Client: The target is a DUF1844 domain-containing protein from Mesoaciditogaceae, with this sequence: MMEEENKTDNSEEERSKIYLSPKELISLTFEIIEEKVWISMGLVSDTDGNLHRSKEDAKFLIDILLKMSEVMDQKFEKQEVLEIKNQLSNLQLNFVNQFKEQ

The starting design is an 85-residue minibinder: MVSEEEVFEFLDNSPVGKQILRIALRLVRRYGLDSEESRRLIKRLVAVYLRIYGGFPVDTDDEEAINELADFVLEYIKRNYKLLN

Backbone model:
Amino acid sequence: MMEEENKTDNSEEERSKIYLSPKELISLTFEIIEEKVWISMGLVSDTDGNLHRSKEDAKFLIDILLKMSEVMDQKFEKQEVLEIKNQLSNLQLNFVNQFKEQ
Amino acid sequence: MVSEEEVFEFLDNSPVGKQILRIALRLVRRYGLDSEESRRLIKRLVAVYLRIYGGFPVDTDDEEAINELADFVLEYIKRNYKLLN
Repeated sequence: MMEEENKTDNSEEERSKIYLSPKELISLTFEIIEEKVWISMGLVSDTDGNLHRSKEDAKFLIDILLKMSEVMDQKFEKQEVLEIKNQLSNLQLNFVNQFKEQ
Repeated sequence: MVSEEEVFEFLDNSPVGKQILRIALRLVRRYGLDSEESRRLIKRLVAVYLRIYGGFPVDTDDEEAINELADFVLEYIKRNYKLLN
């Protein structure tokens, strides 16, 4: 009675306000986490204008992204996975360069 | 009613805007400048970041304003970055 008729009116509004597809959410979340890796390596400033260099935080976040990418590999398009792998390789290279002080 | 000039200043000079821009560039590299994925993701990025951090005078519940802001982020990228493939 009300559910099917309300679907066209309410479901569109609810999806546009709060709903992201799981893939979209993961893509955005991956990029937000990657940004924090750059900040934790001391290479860019955070939203507060400050650098927050921490080897421990950078390593932890890179490990999170690596595990996310393993699962994403099964659901994302081939080109997306290639870009993600390239981004991860760049993060790992910069991590070694930034924290290779003996 | 979002001003292009104000958005470009925000992306250039605000710590919040700079982070939005860096994230947006990675999304554009992955999905392309002209893709619906880039536009939807940048719209959500802008909405989430401004709701959390502020730093730009916009009502984050005003979907038209957020759409305009996202379009100006994409326009900034189009004008200022040679898209390398």

Where do they meet?

Consultant: The binder's second and third helices lie against an acidic surface that includes target Glu24, Glu31, Glu34 and Glu35. Beside these are the target's hydrophobic Leu20, Leu28 and Ile32, a loop from Val44 to Gly49, and a helix bearing Glu80, Glu83 and Gln87. Every structure and outcome here is a computed prediction, not an assay result.

Client: Take the starting design as parent, with all mutations on the binder. Tell me plainly whether Gln19Asn/Leu27Asn/Arg29Tyr helps or harms predicted binding.

Consultant: It harms it greatly. Asn19 still hydrogen-bonds to the target loop but no longer reaches Glu35. Asn27 only grazes target Glu31, and Tyr29 gives up the salt bridge to Glu83. Nearby hydrophobic contacts loosen too, and no single mutation can be blamed.

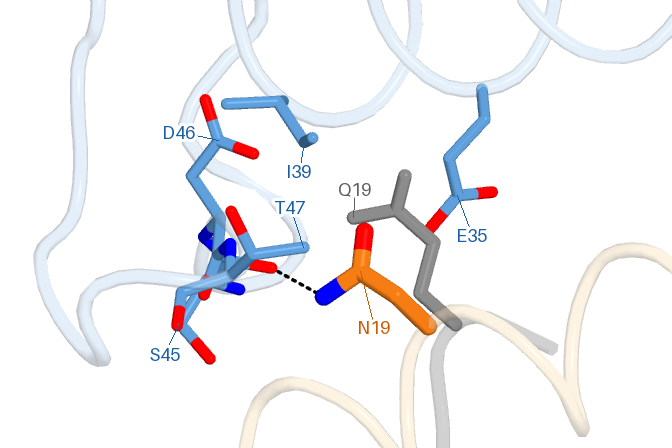
Gln19Asn near target Glu35, Asp46 and Thr47, with the old side chain gray, the new orange and target residues blue. Throughout, dashed lines are the polar contacts of just the one model drawn; some don't hold up in repeat predictions, and the text doesn't count them.

Client: Say whether Leu27Met/Arg29Met/Glu63Met hurts or helps.

Consultant: It hurts predicted binding badly. Met27 adds contact with target Leu28, and Met63 with Ile18, but neutral Met29 cannot form the Glu83 salt bridge. Binder Arg30 also leaves target Glu80. The added hydrophobic contact apparently fails to compensate.

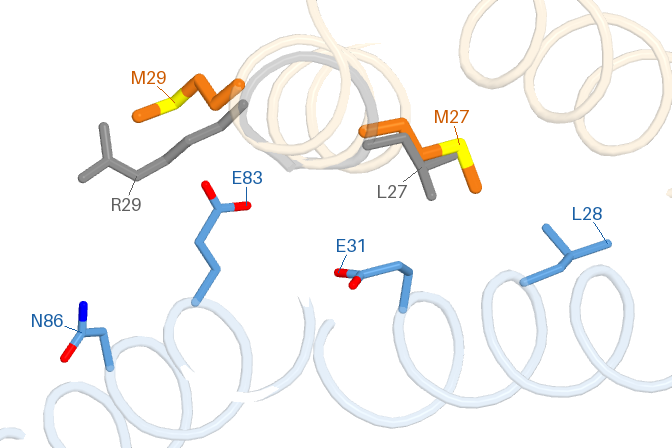
Leu27Met and Arg29Met with target Leu28, Glu31 and Glu83.

Client: Determine whether predicted binding rises after Gln19Ala.

Consultant: No, it stays about flat, so the parent stands. Gln19 rests against target Glu35 and Thr47 and hydrogen-bonds to Asp46, whereas alanine only brushes the surface. That exposed hydrogen bond may be worth little, since water competes for it.

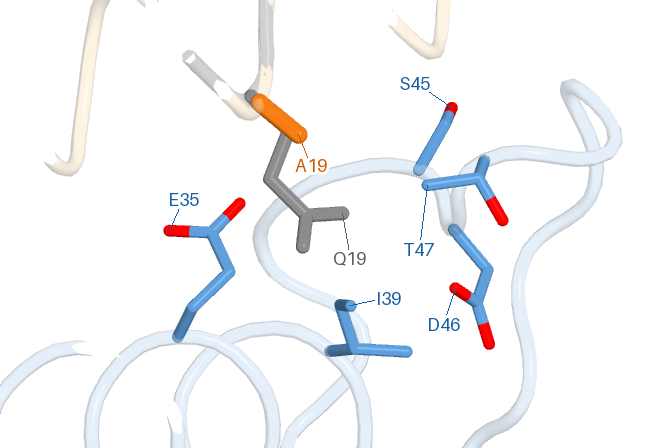
Gln19Ala beside target Glu35, Asp46 and Thr47.

Client: Does Arg26Gln help or harm?

Consultant: It does great harm to modelled binding. Arg26 forms salt bridges with target Glu31, Glu34 and Glu35 and a hydrogen bond to the Glu31 backbone. Glutamine, shorter and neutral, merely leans on Glu31. This acidic cluster probably needs a positive partner.

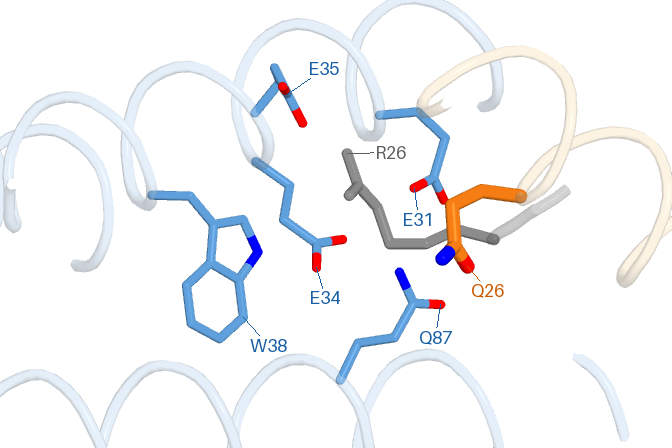
Arg26Gln facing target Glu31, Glu34 and Glu35.

Client: Say whether Arg26Ser/Arg29Tyr/Arg30Tyr hurts or helps.

Consultant: It hurts the prediction severely. Tyr30 retains a hydrogen bond to target Gln87, but the salt bridges from all the replaced arginines vanish, and binder Tyr31 loses target Glu80. Stripping positive charge from a face that meets glutamates is the likely cause.

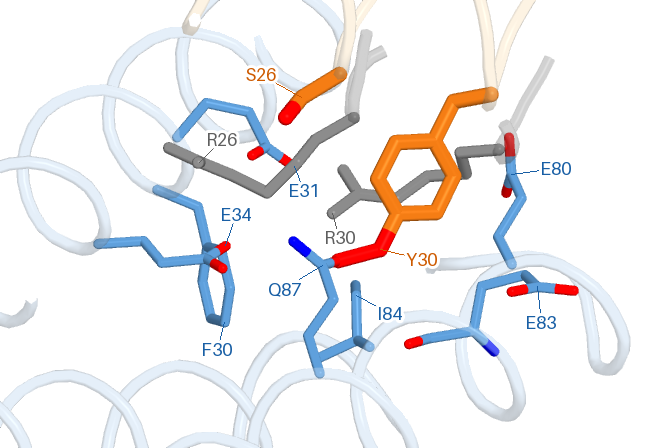
Arg30Tyr and Arg26Ser among target Glu31, Glu34, Glu83 and Gln87.

Client: Does predicted binding rise after Arg26Leu?

Consultant: No, it falls steeply. Leucine touches target Glu31 but offers neither charge nor a side-chain hydrogen bond. New contacts elsewhere, with target Leu20 and Leu28, do not seem to replace the arginine's network.

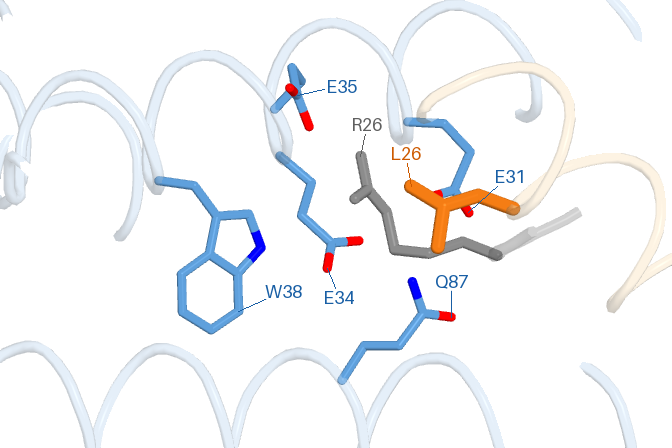
Arg26Leu opposite target Glu31, Glu34 and Glu35.

Client: Tell me plainly whether Leu69Val helps or harms.

Consultant: It helps predicted binding, and this mutant becomes the parent. Position 69 lies in the binder's fourth helix, and neither leucine nor valine makes lasting contact with the target. The contacts don't explain the gain.

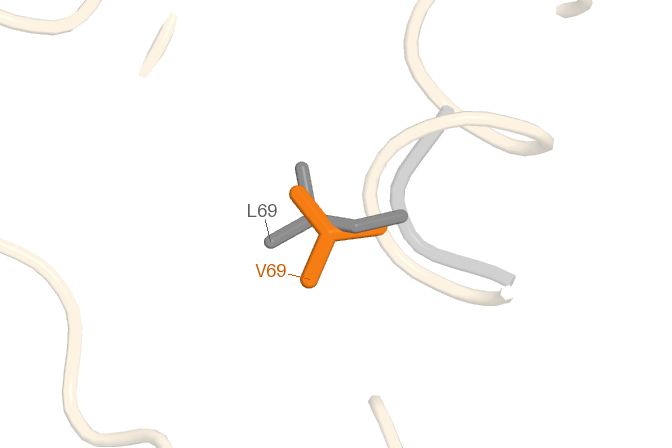
Leu69Val, with no target residue close enough to draw.

Client: On that parent, does Ile23Ala hurt or help?

Consultant: It hurts predicted binding badly, and the mutant has no reliable modelled placement. Ile23 nestles among target Glu31, Ile32 and Glu35. Alanine presumably leaves a gap where the branched hydrophobic side chain fits.

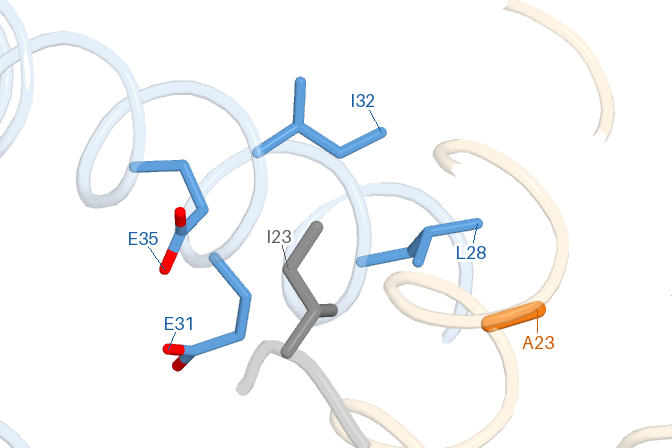
Ile23Ala, laid onto the parent's pose, with target Glu31, Ile32 and Glu35.

Client: Determine whether binding rises after Leu27Asn/Glu37His/Tyr49Trp.

Consultant: No, it is predicted to fall sharply. His37 sits closer against target Glu24, but Asn27 nearly loses Glu31, and Trp49 keeps Ile32 while dropping Thr47. Binder Arg22 also fits less closely against target Glu35. The damage may be shared.

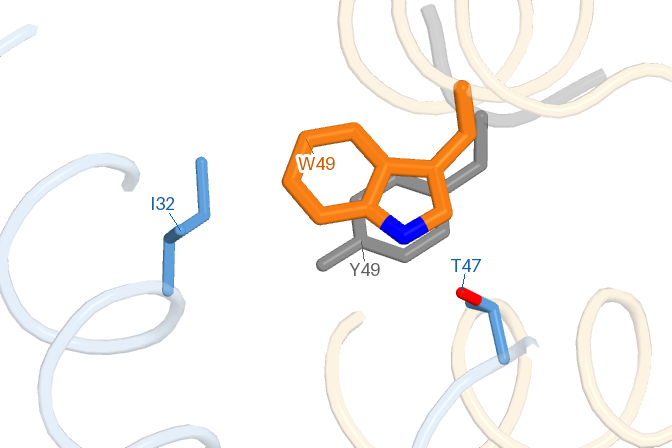
Tyr49Trp beside target Ile32 and Thr47.

Client: Does Arg26Lys/Tyr49Trp/Glu63Arg help or harm?

Consultant: It harms expected binding greatly. Lys26 stays positive but bridges only to target Glu34, and Trp49 again misses Thr47. Arg63 trades contact with target Lys17 for a salt bridge to Glu14. Lysine may lack the spread of arginine's guanidinium group, though this mutant cannot isolate that.

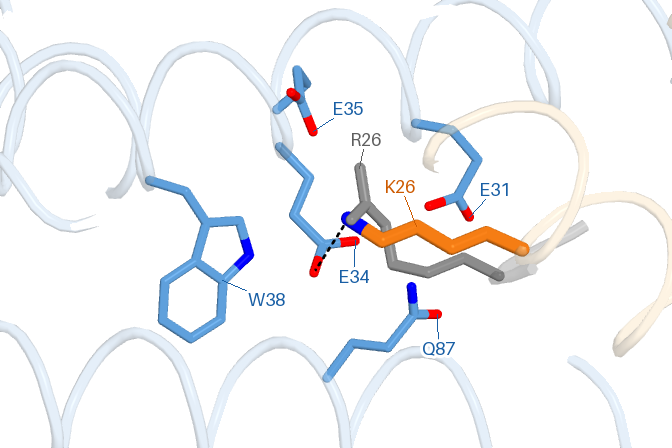
Arg26Lys against target Glu31, Glu34 and Glu35.

Client: Say whether Glu37Gly/Tyr49Val/Glu63Met hurts or helps.

Consultant: It hurts heavily in the prediction. None of the new residues stays in touch with the target. Position 49 loses Ile32 and Thr47, position 63 loses Lys17, and position 37 its faint contact with Glu24. Glycine may also weaken the binder's third helix.

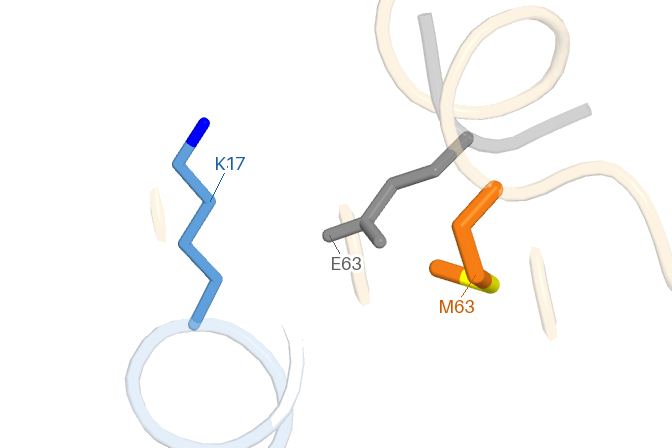
Glu63Met near target Lys17.

Client: Does modelled binding rise after Arg26His?

Consultant: No, it drops a long way. Histidine hydrogen-bonds to target Glu31 but makes no salt bridges. Being shorter and mostly neutral, it seems unable to serve the whole cluster.

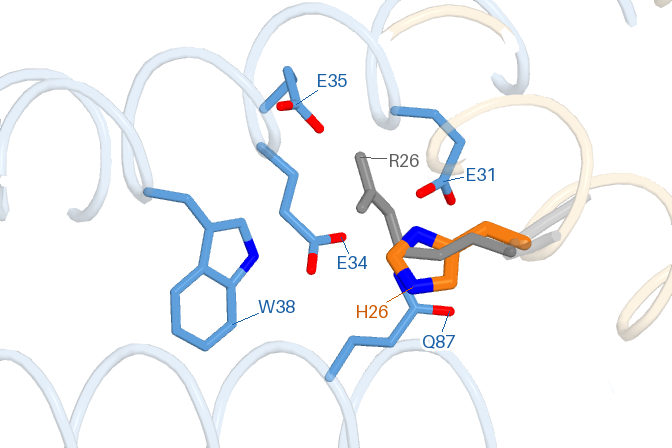
Arg26His near target Glu31, Glu34 and Glu35.

Client: Tell me plainly whether Arg40Leu helps or harms.

Consultant: It harms predicted binding severely, leaving the binder's position on the target uncertain. Arg40, in the third helix, forms a salt bridge with target Glu24. Leucine cannot, which suggests that this pairing helps anchor the helix.

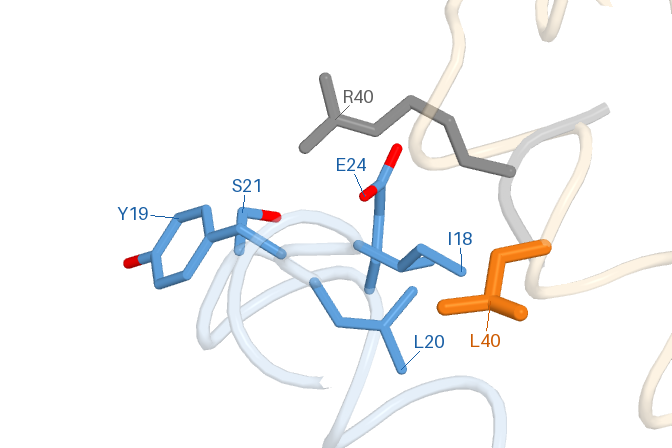
Arg40Leu beside target Tyr19, Leu20 and Glu24.

Client: Does Glu37Leu/Arg40Tyr/Tyr49Phe hurt or help?

Consultant: It hurts predicted binding, clearly though not drastically. The Glu24 salt bridge goes, while Tyr40 settles on target Leu20 and Leu37 against Glu24. Phe49, lacking the hydroxyl, keeps Ile32 but loses Thr47. The new contacts, or the removal of an acid near Glu24, may cushion the loss.

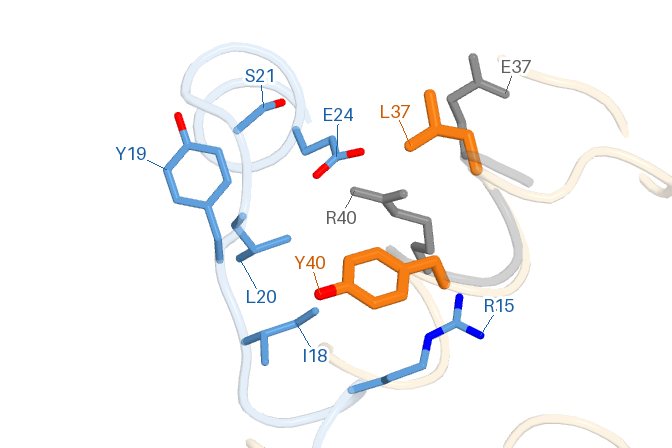
Arg40Tyr and Glu37Leu around target Leu20 and Glu24.

Client: Determine whether binding rises after Arg29Pro/Leu41Gln/Leu45Met.

Consultant: No, the prediction falls sharply. Gln41 keeps target Glu24 and adds a hydrogen bond to the Leu28 backbone, while Met45 retains Leu28. Arg29 only skims target Glu83 in this parent, so lost contact explains little. Proline may distort the second helix, though that is not isolated.

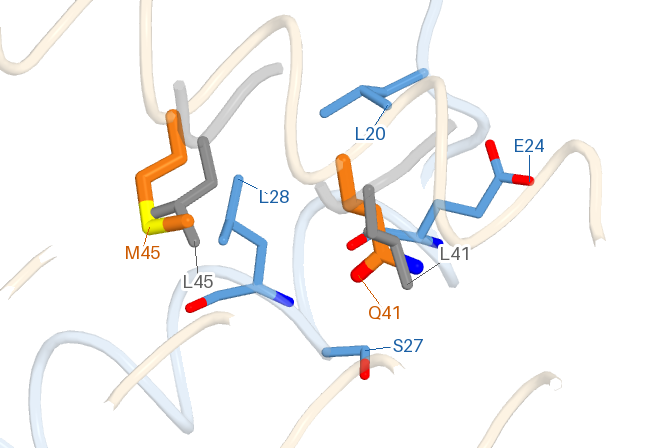
Leu41Gln and Leu45Met with target Glu24 and Leu28.

Client: Does Arg26Lys/Leu27Asn/Arg40Met help or harm?

Consultant: It does major harm to predicted binding. Lys26 bridges to target Glu34 and Glu35 but not Glu31, from which Asn27 also retreats. Met40 abandons Glu24 and just brushes Tyr19. Both contacting helices lose a charge pairing, which probably matters.

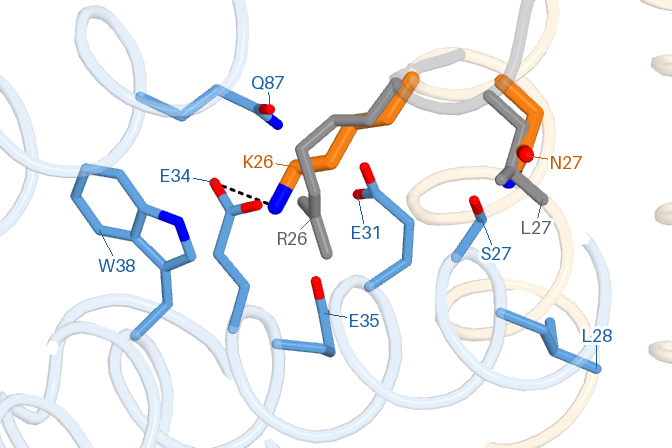
Arg26Lys and Leu27Asn near target Leu28, Glu31, Glu34 and Glu35.

Client: Say whether Pro15Val hurts or helps.

Consultant: It hurts modelled binding, by a clear but moderate margin. Pro15, early in the second helix, lies against target Thr47 and Gly49. Valine keeps only Thr47, and binder Arg22 slips off target Val44. The rigid ring may seat the helix better against this loop.

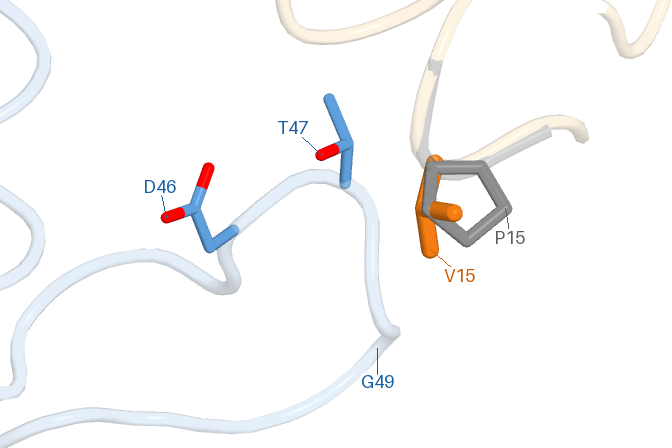
Pro15Val at target Asp46, Thr47 and Gly49.

Client: Does predicted binding rise after Gln19Val/Leu41Met/Arg44Ala?

Consultant: Yes, it rises, and this mutant becomes the parent. Val19 loses the hydrogen bond but sits against target Glu35, Asp46 and Thr47. Met41 keeps Glu24 and reaches Leu28, which binder Leu27 now touches too. Ala44 gives up Leu28 and retains Leu20. A better hydrophobic fit is plausible, but no mutation earns the credit alone.

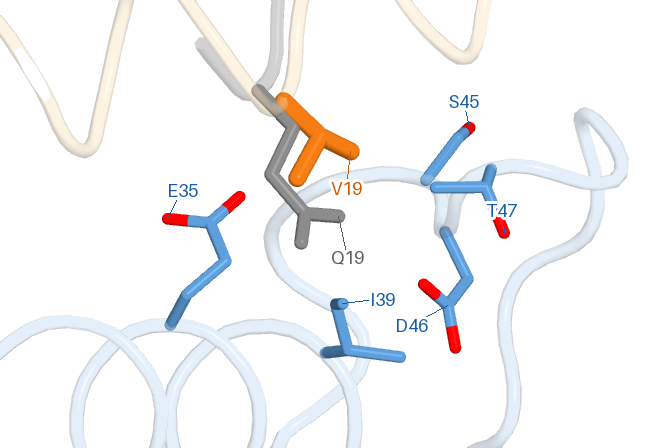
Gln19Val against target Glu35, Asp46 and Thr47.

Client: Tell me plainly whether Val19Arg helps or harms.

Consultant: Neither, really: predicted binding is about the same, and valine stays. Arg19 adds a salt bridge to target Glu35 and a hydrogen bond to the Ser45 backbone, but binder Arg22 loses its own bond to that backbone. The arginines may be competing for the same partners.

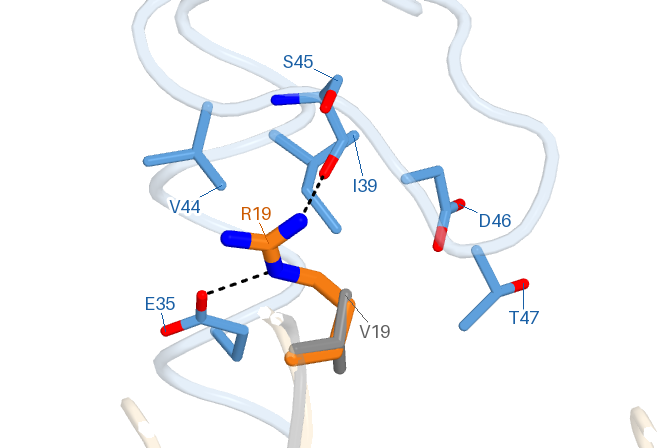
Val19Arg among target Glu35, Val44, Ser45, Asp46 and Thr47.

Client: Which design comes out best overall?

Consultant: The one carrying Gln19Val/Leu41Met/Arg44Ala/Leu69Val. It is predicted to bind far better than the start, with a confidently modelled interface. Its sequence is: MVSEEEVFEFLDNSPVGKVILRIALRLVRRYGLDSEESRRMIKALVAVYLRIYGGFPVDTDDEEAINEVADFVLEYIKRNYKLLN

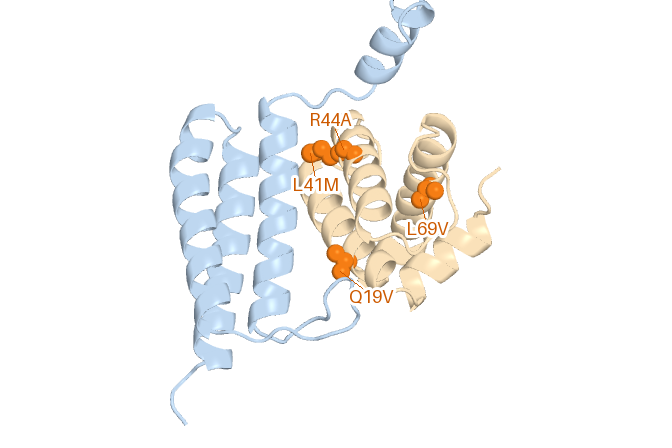
The final complex, with the target pale blue, the binder pale orange and side chains that differ from the start as orange spheres.

Client: What does this target want from a binder?

Consultant: The predictions favor arginines facing its glutamates, with close hydrophobic contact alongside. The firmest evidence is for binder Arg26 at target Glu31, Glu34 and Glu35, Arg40 at Glu24, and Ile23 against Ile32. Pro15 suits the loop at Thr47 and Gly49.

Binder Arg22 and Arg30 also hold salt bridges, while Leu27 covers target Leu28 and Glu31, and Tyr49 spans Ile32 and Thr47, though none is mutated alone. Position 19 is tolerant. Valine there is favored as a set with Met41 and Ala44, and Val69 helps for unexplained reasons.

The predictions argue against replacing Arg26, neutralizing Arg40 or shrinking Ile23. More tentatively, they discourage asparagine at 27, substitutes for Tyr49 and proline in the middle of the second helix.